Antibody variants against a Ycfa family protein

Target, a Ycfa family protein: MSNKLLPVPRRELIRRLGKLGFVGPFPGAGHEYMSRGLLEVRIPNPHGSDISTALLQKILKRAGISREEWFDTD

Starting antibody Fv, numbered sequentially along each chain: VH: QVQLVQSGAEVKKPGSSVKVSCKASGGSFSRHTVSWVRQAPGQGLEWMGGILSAFGLINYAQKFQGRVTITADESTSTAYMELSSLRSEDTAVYYCARIGLTHGNAFDIWGQGTMVTVSS VL: DIQMTQSPSTLSASVGDRVTITCRASRDIDDYLAWYQQKPGKAPKLLIYLASTLQSGVPSRFSGSGSGTEFTLTISSLQPDDFATYYCQQAYSTPPWTFGGGTKVEIK

Predicted starting complex, target first:
């Protein structure tokens, strides 16, 4: 039974990507990023707001992370 | 358990090319970055390049740019490294290795190595 | 490229000794460092990743510490099976991922 994807603060996104083997964040052109091997994922700066569920879904897709993998990091 | 099994040793003449294979057994490797690392006799380890085939990503170390080609065949779970214009200093053991999904950018599984000897 | 300097290049020790190997990065790499063991004729084997996390199946006498530019691998009580060459590897953001020159541990 999968849980619904929820907004998260930027700090929480970084922490949970780290649990999934991503390293960073690092400075990049225009945005910070995290990486796992050759894969790089841009980390948004929502200026104090949570990362929306829509944006989070895009990030997880680019990172190749399933909902189950994401949920298991909570 | 995933294992990386490499093709056998090769003896090559200067100026020729070699193509080494690396097959994942017991699973797929397409979602892992698979890299090639070489070790000349009595020397350390040198990263040559890598491929993340599920995302179509390839990167080569600058030293080998133009001489190395890394490919993968997802249907056979096999990566390939081809090194052209061989010289005696290319004599080395060539390893494939993968980056684990929870290991940072560390290589959690290595192939057994393929000795390539370049001599006239 | 990030240069990795490893010391000593060779050390001799007795069974039961505490062994420490050091690795320096040419720039701050946070804790993104791995340690490998290699025996003659064999592939490297991952011991430690993220500076201090022990790989599954690796004996607890192995430990890693450090962050930034200075890192250590410690073997708390050297065993006959620990005769090998040890390499550090920076695992920082993007390739090339570079290795230290190695430390050969010889058992007296």
């Amino acid at each position: 039974m999968s849980n619904k994807l929820l907004p998260v603060p930027r700090r929480e996104l970084i922490r949970r990507l780290g649990k999934l083997g991503f390293v960073g964040p690092f400075p990049g052109a225009g945005h910070e990023y995290m990486s796992r091997g050759l894969l790089e994922v841009r980390i948004p700066n929502p200026h104090g707001s949570d990362i929306s569920t829509a944006l989070l879904q895009k990030i997880l897709k680019r990172a190749g992370i399933s909902r189950e993998e994401w949920f298991d990091t909570d | 358990q995933v294992q990386l099994v490499q093709s056998g040793a090769e003896v090559k003449k200067p100026g020729s090319s070699v193509k080494v294979s690396c097959k994942a057994s017991g699973g797929s490797f397409s979602r892992h970055t698979v890299s090639w690392v070489r070790q000349a006799p009595g020397q350390g380890l040198e990263w040559m390049g890598g491929i993340l085939s599920a995302f179509g990503l390839i990167n080569y170390a600058q030293k080998f740019q133009g001489r190395v080609t890394i490919t993968a065949d997802e249907s056979t779970s096999t990566a390939y490294m081809e090194l052209s214009s061989l010289r005696s200093e290319d004599t080395a053991v060539y390893y494939c290795a993968r980056i684990g999904l929870t290991h940072g950018n560390a290589f959690d599984i290595w192939g057994q190595g393929t000795m390539v000897t370049v001599s006239s | 490229d990030i240069q990795m300097t490893q010391s000593p290049s060779t050390l001799s020790a007795s069974v039961g000794d505490r062994v420490t190997i050091t690795c320096r990065a040419s720039r701050d790499i946070d804790d993104y460092l791995a340690w490998y063991q290699q025996k003659p004729g064999k592939a490297p084997k991952l011991l430690i990743y993220l500076a201090s996390t022990l790989q599954s199946g690796v004996p607890s006498r192995f430990s890693g510490s450090g962050s930034g530019t200075e890192f250590t691998l410690t073997i708390s009580s050297l065993q006959p099976d620990d005769f090998a060459t040890y390499y550090c590897q920076q695992a920082y953001s993007t390739p090339p991922w570079t290795f230290g020159g190695g430390t050969k541990v010889e058992i007296k």

The structures and binding effects described here are computed predictions, not measurements.

1. Q: What does heavy Thr33Asp + light Tyr92Phe do to the starting design? A: It brings a large predicted loss. Heavy Thr33, in CDR-H1, rests against target Gly37 and Leu38 and hydrogen-bonds to the Leu38 backbone, while light Tyr92, in CDR-L3, lies against target Phe26. The variant has no reliable pose. A charge beside a nonpolar patch may be costly, but the missing tyrosine hydroxyl could also matter. The starting design remains the working design.

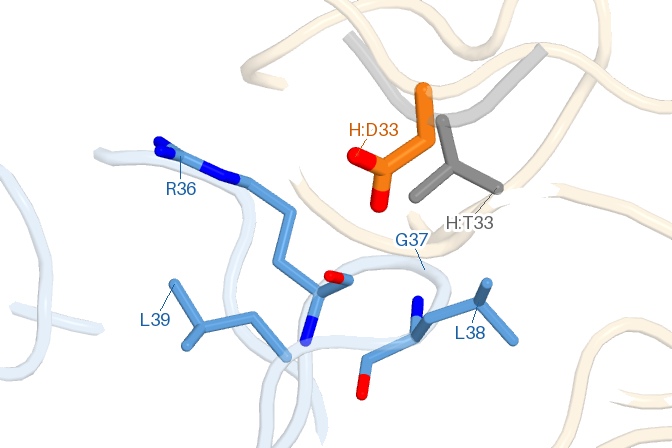
Heavy Thr33Asp overlaid on the earlier pose near target Arg36 to Leu39, with the old side chain gray, the new one orange and the target blue. The close-ups each come from a single predicted structure, whose polar contacts are dashed; the text follows the consensus of the predictions, so the two can differ.

2. Q: How does heavy Val34Met + Ala54Leu fare? A: Computed binding goes up, and both changes enter the working design. Position 34, in CDR-H1, has no lasting target contact with either side chain. In CDR-H2, Leu54 just reaches target Gly64, where alanine made no steady contact. Light Thr94 also settles against target Glu40. A slightly closer fit may help, though neither change can be credited alone.

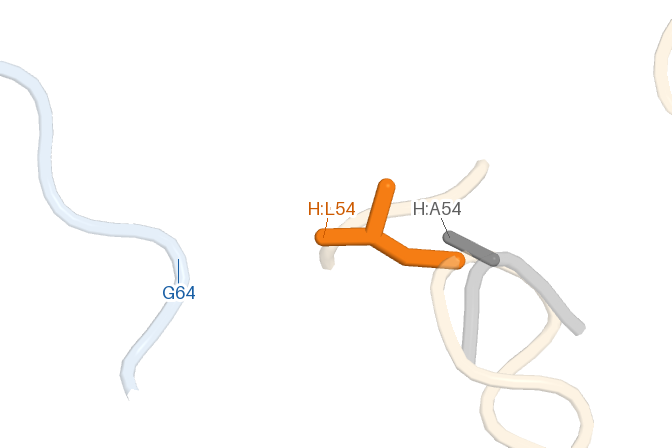
Heavy Ala54Leu beside target Gly64.

3. Q: What follows from light Tyr92Trp? A: The modelled interaction gets much weaker, and the change is dropped. Tyrosine lies against target Phe26, whereas with tryptophan the complex cannot be placed with confidence. Both side chains are aromatic, so the likely difficulty is the size or shape of the double ring.

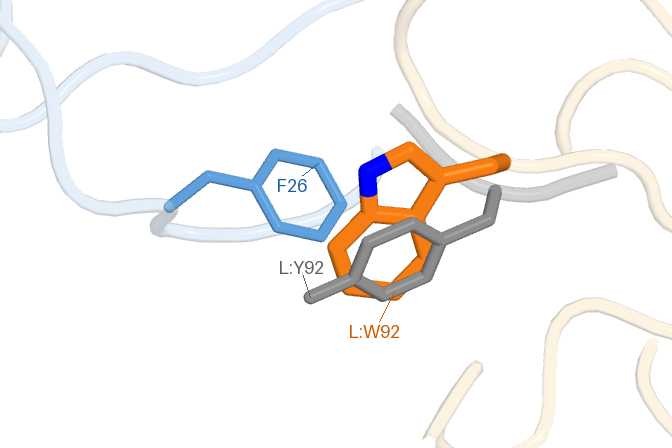
Light Tyr92Trp overlaid on the earlier pose beside target Phe26.

4. Q: What is the effect of heavy His103Asn + Gly104Asp? A: This variant is predicted to bind far worse and is set aside. In CDR-H3, His103 grazes target Gly21, and Gly104 grazes target Gly21 and Val23. No dependable pose emerges after the changes. Aspartate may be hard to accommodate so near a nonpolar valine, although replacing the histidine could contribute too.

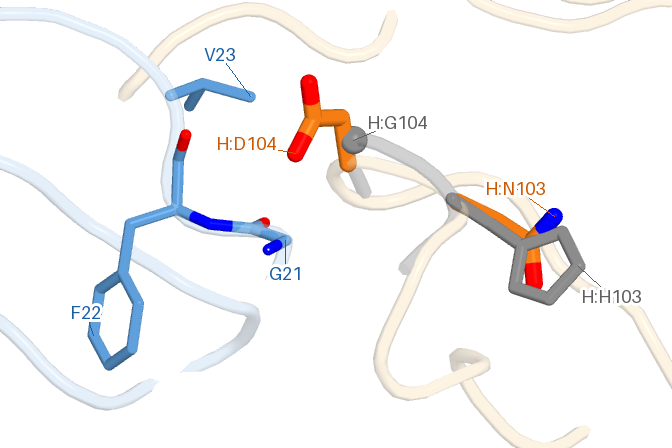
Heavy His103Asn + Gly104Asp overlaid on the earlier pose near target Gly21, Phe22 and Val23.

5. Q: How does light Trp97Asn compare with the working design? A: It gives a predicted loss, so tryptophan stays. This CDR-L3 ring sits against target Gly37, and the smaller asparagine holds no steady contact. Light Tyr32 and Ser93 also lose their packing on target Phe26, and Ser93 loses its hydrogen bond to target Tyr33. Heavy Asn105 gains contact with target Val23. The spread of these effects suggests that the large ring helps seat the light chain.

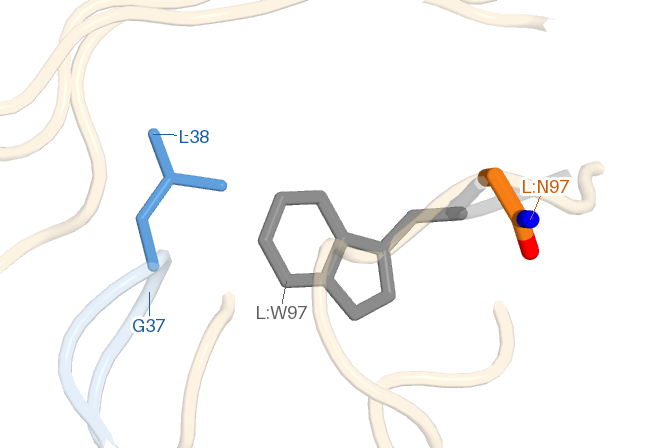
Light Trp97Asn near target Gly37 and Leu38.

6. Q: What happens with heavy Leu52Tyr + light Ser93Asp? A: Computed binding goes down sharply, and neither change is kept. Heavy Leu52, in CDR-H2, nestles against target Leu38 and Leu39. Light Ser93, in CDR-L3, touches target Phe26, hydrogen-bonds to target Tyr33 and uses its backbone to bond to target Ser35. The variant yields no trustworthy pose. Crowding by the tyrosine and the charge of the aspartate are both plausible causes.

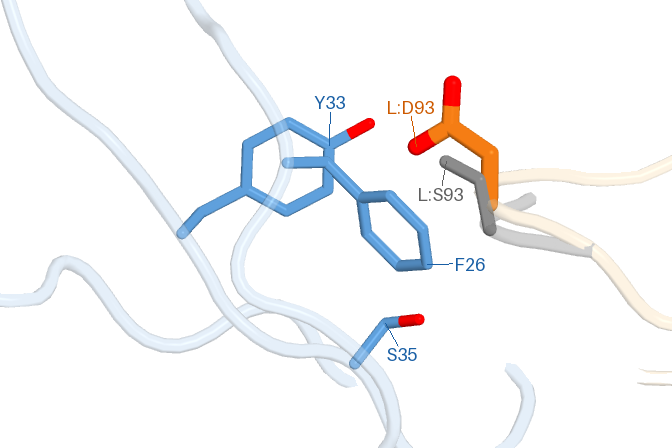
Light Ser93Asp overlaid on the earlier pose among target Phe26, Tyr33 and Ser35.

7. Q: What does light Ser93Asp do alone? A: It produces a large predicted loss and is discarded. Again no reliable pose replaces serine's contacts with target Phe26, Tyr33 and Ser35. A small neutral hydroxyl probably suits this aromatic setting better than a carboxylate, which is costly to strip of water. Since this change suffices for a large loss, variant 6 says little about heavy Leu52Tyr.

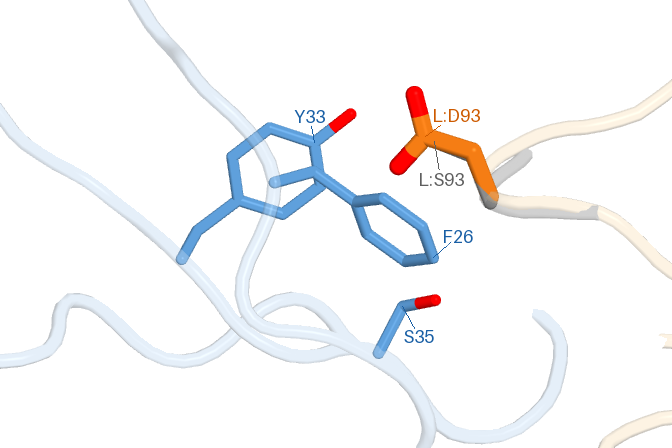
The single change light Ser93Asp overlaid on the earlier pose with target Phe26, Tyr33 and Ser35.

8. Q: What comes of heavy Ser28Thr + Gly104Ala? A: The modelled interaction gets stronger, and the working design takes both changes. Position 28, in CDR-H1, has no steady target contact before or after. Ala104 brushes target Gly21 and Val23 just as glycine does, while heavy Leu101 gains a backbone hydrogen bond to target Arg36. Alanine may steady CDR-H3 without the charge introduced in variant 4, but its share cannot be separated from that of Thr28.

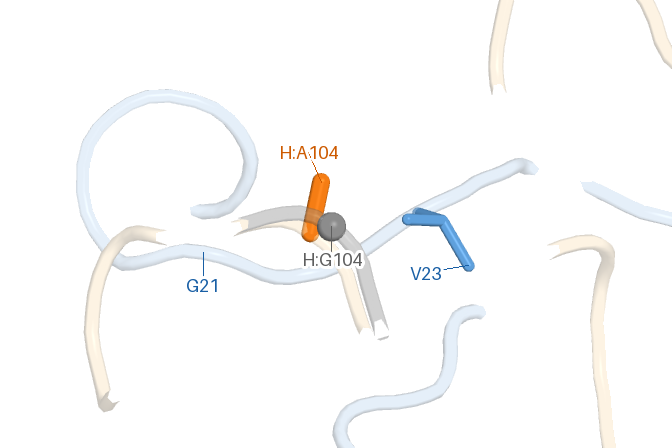
Heavy Gly104Ala next to target Gly21 and Val23.

9. Q: Where does heavy Phe55Tyr + Leu101Ile leave the design? A: It is predicted to bind worse, so both changes are dropped. Phe55, in CDR-H2, lies against target Leu39 and Gly64. Tyrosine keeps the first contact and trades the second for a hydrogen bond to the Gly64 backbone. In CDR-H3, Ile101 leans on target Arg36 but lacks leucine's backbone bond to it. Heavy Thr33 also loses its packing on target Gly37. Either change could be responsible, and a new hydrogen bond does not guarantee a better overall fit.

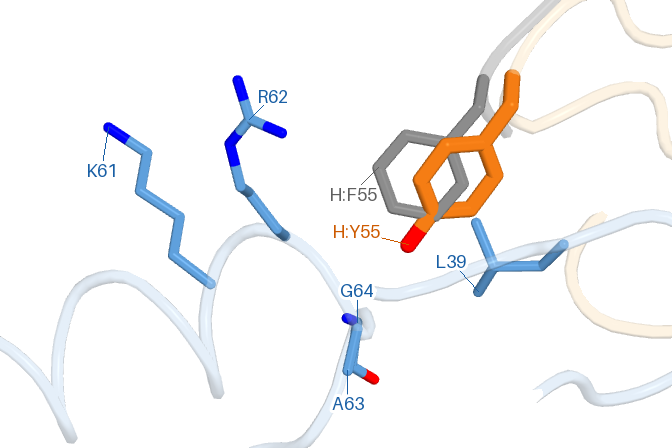
Heavy Phe55Tyr near target Leu39 and Lys61 to Gly64.

10. Q: What does light Trp97Asn do now that the working design carries heavy Thr28 and Ala104? A: Computed binding goes down steeply, and tryptophan is retained. As in variant 5, position 97 lets go of target Gly37, light Tyr32 and Ser93 slip off target Phe26, the Ser93 bond to target Tyr33 disappears, and heavy Asn105 meets target Val23. The repetition supports a structural role for the ring, though the contacts do not explain the larger loss.

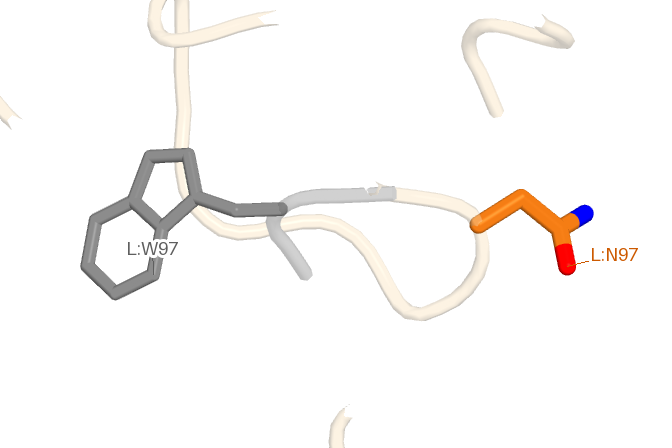
Light Trp97Asn with the old binder overlaid on the new pose and no target residue near enough to draw.

11. Q: How does heavy Arg31Lys fare? A: Predicted binding is about the same, and the working design keeps arginine. Both residues, in CDR-H1, hydrogen-bond to the backbone of target Gly64 and form a salt bridge with target Glu69. Lysine avoids arginine's close approach to the like-charged target Arg36, but heavy Leu101 loses its backbone bond to that residue. These effects may cancel, or both may be minor.

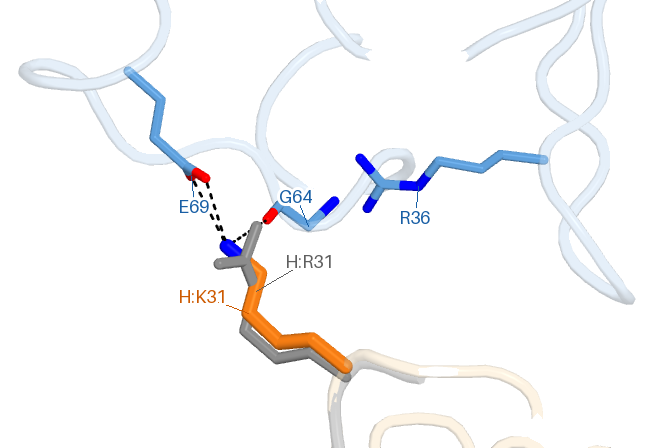
Heavy Arg31Lys among target Arg36, Gly64 and Glu69.

12. Q: What is the result of heavy Leu57Pro? A: The result is a large predicted loss, and leucine stays. In CDR-H2 it rests on target Leu38 and Leu39, while the proline variant has no convincing pose. Proline restricts the backbone and removes its amide hydrogen, so it may distort the loop that also carries heavy Leu52 and Phe55.

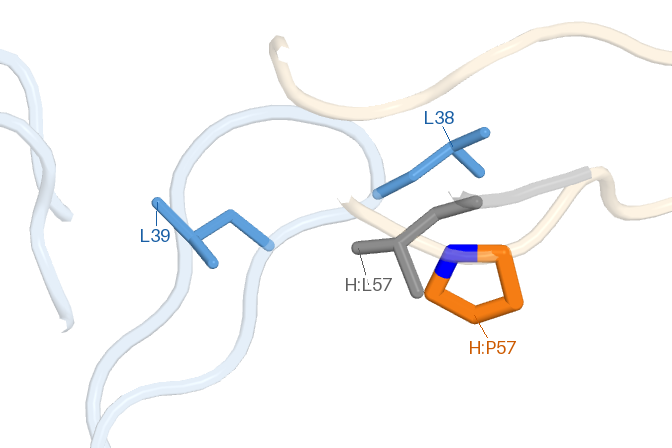
Heavy Leu57Pro overlaid on the earlier pose beside target Leu38 and Leu39.

13. Q: What does light Thr94Val do? A: Computed binding is essentially unchanged, and the change is not adopted. Threonine and valine have similar shapes, and both touch target Glu40 from CDR-L3. Heavy Phe55 picks up contact with target Arg62, with no evident benefit. The threonine hydroxyl appears dispensable.

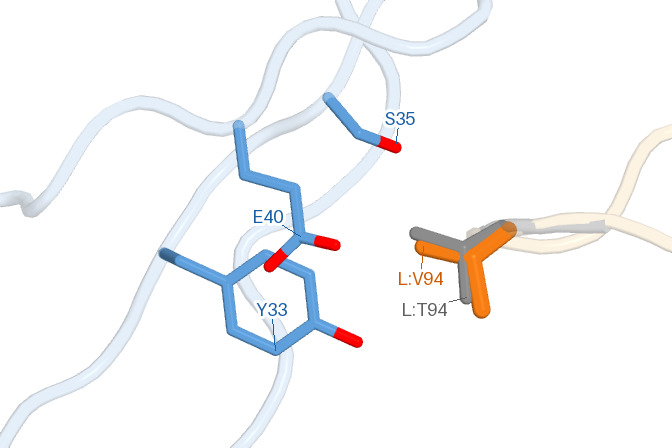
Light Thr94Val near target Tyr33, Ser35 and Glu40.

14. Q: What follows from heavy Gly50Ile? A: The modelled interaction gets far weaker, so glycine remains. Gly50, in CDR-H2, only skims target Leu38, and with isoleucine no pose is well supported. Having no side chain may be exactly what this position contributes, leaving room that a branched residue would take from the target's leucine.

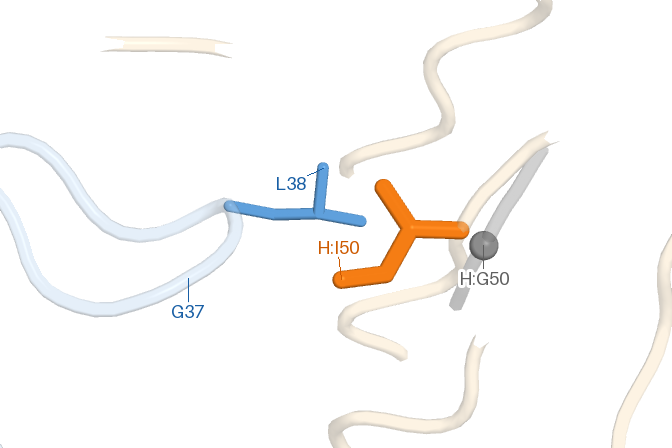
Heavy Gly50Ile overlaid on the earlier pose near target Gly37 and Leu38.

15. Q: How does heavy Asn59Phe compare? A: It is predicted to bind much worse and is left behind. Asn59, in CDR-H2, sits against target Leu38, and the phenylalanine variant cannot be positioned reliably. Although a nonpolar ring might seem a natural partner for leucine, this result and variant 14 suggest there is little spare room around it.

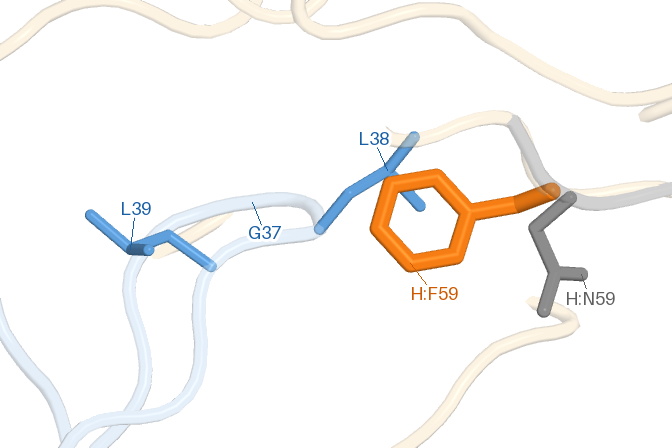
Heavy Asn59Phe overlaid on the earlier pose by target Gly37, Leu38 and Leu39.

16. Q: What happens with light Asp30Ser? A: There is a predicted gain, and serine joins the working design. Neither residue at this CDR-L1 position keeps a steady target contact. Elsewhere, heavy Phe55 gains packing on target Arg62 and light Ser93 on target Tyr33, while light Thr94 leaves target Glu40. The effect seems indirect, perhaps a small adjustment of the light chain's loops, and the contacts do not establish its cause.

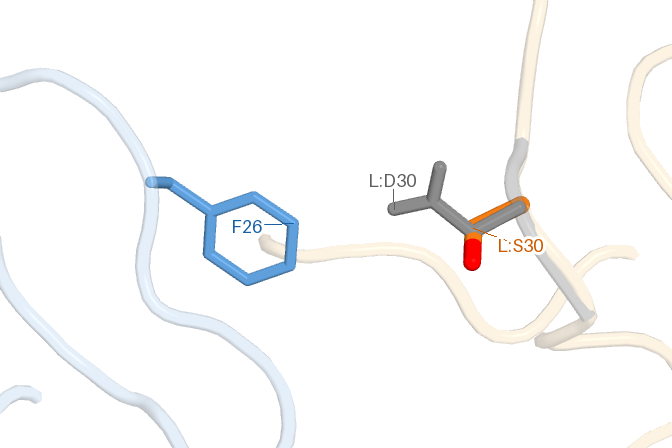
Light Asp30Ser with target Phe26.

17. Q: What is the effect of heavy Leu57Arg? A: The modelled interaction holds about level, and leucine is kept. Its packing on target Leu38 and Leu39 gives way to glancing contacts between arginine and target Leu38 and Glu40, without a salt bridge. That packing thus seems expendable, which supports backbone distortion as the explanation for variant 12.

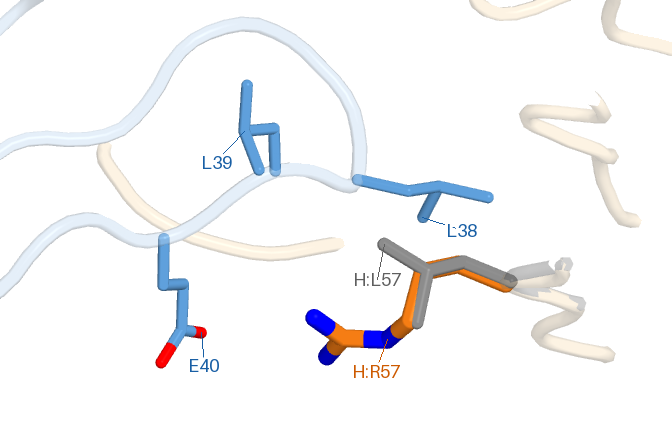
Heavy Leu57Arg near target Leu38, Leu39 and Glu40.

18. Q: What comes of heavy Leu101Lys + light Trp97Val? A: Computed binding goes down a long way, and neither change is kept. Heavy Lys101 forms a salt bridge with target Glu69 in place of leucine's backbone bond to target Arg36. Heavy Arg31 loses its own bridge to Glu69 and moves away from Arg36, so the bridge merely changes hands. Light Val97 lacks tryptophan's contacts with target Gly37 and Leu38. Heavy Phe55 leaves target Arg62, and heavy Asn105 meets target Val23. Losing the ring is a likely cause, given variants 5 and 10, but lysine may contribute.

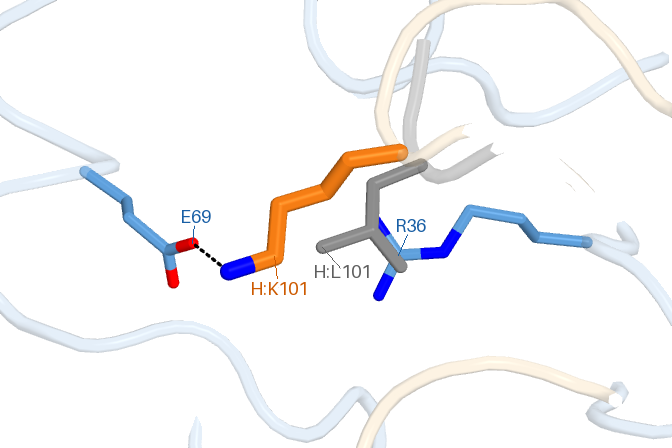
Heavy Leu101Lys near target Arg36 and Glu69.

The best design overall is variant 16, which carries heavy Ser28Thr + Val34Met + Ala54Leu + Gly104Ala and light Asp30Ser. It is predicted to bind far better than the start, and its interface is modelled with confidence.

Final sequence: VH: QVQLVQSGAEVKKPGSSVKVSCKASGGTFSRHTMSWVRQAPGQGLEWMGGILSLFGLINYAQKFQGRVTITADESTSTAYMELSSLRSEDTAVYYCARIGLTHANAFDIWGQGTMVTVSS VL: DIQMTQSPSTLSASVGDRVTITCRASRDISDYLAWYQQKPGKAPKLLIYLASTLQSGVPSRFSGSGSGTEFTLTISSLQPDDFATYYCQQAYSTPPWTFGGGTKVEIK

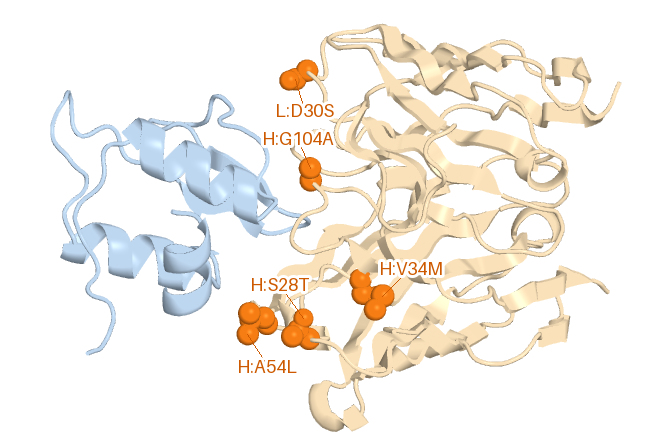
The final complex, with the target pale blue, the binder pale orange and the side chains that differ from the start as orange spheres.

The predictions favor a close fit around the target's Arg36 to Leu39 stretch. Heavy Thr33 and Asn105 offer neutral polar groups to its backbone, and heavy Leu101 adds a backbone bond. Heavy Leu52 and Phe55 and light Pro95 supply nonpolar surface for the two target leucines, and light position 97 appears to need its large tryptophan ring. Heavy position 50 does better with glycine, and 59 with compact asparagine, than with the bulky nonpolar residues tried.

Around target Phe26 and Tyr33, the favored arrangement is tyrosine at light positions 32 and 92, with a small, neutral serine at 93. Near target Glu69, either arginine or lysine serves at heavy position 31. Light position 94 accepts valine, and heavy position 57 accepts arginine.

The predictions argue against aspartate at light 93, tryptophan at light 92, a smaller side chain at light 97 and proline at heavy 57. Aspartate at heavy 33 or 104 is suspect, although each appears only alongside another change. The predicted gains all come from changes at positions with little or no target contact, so the favored approach is to preserve the central contacts and make modest adjustments around them.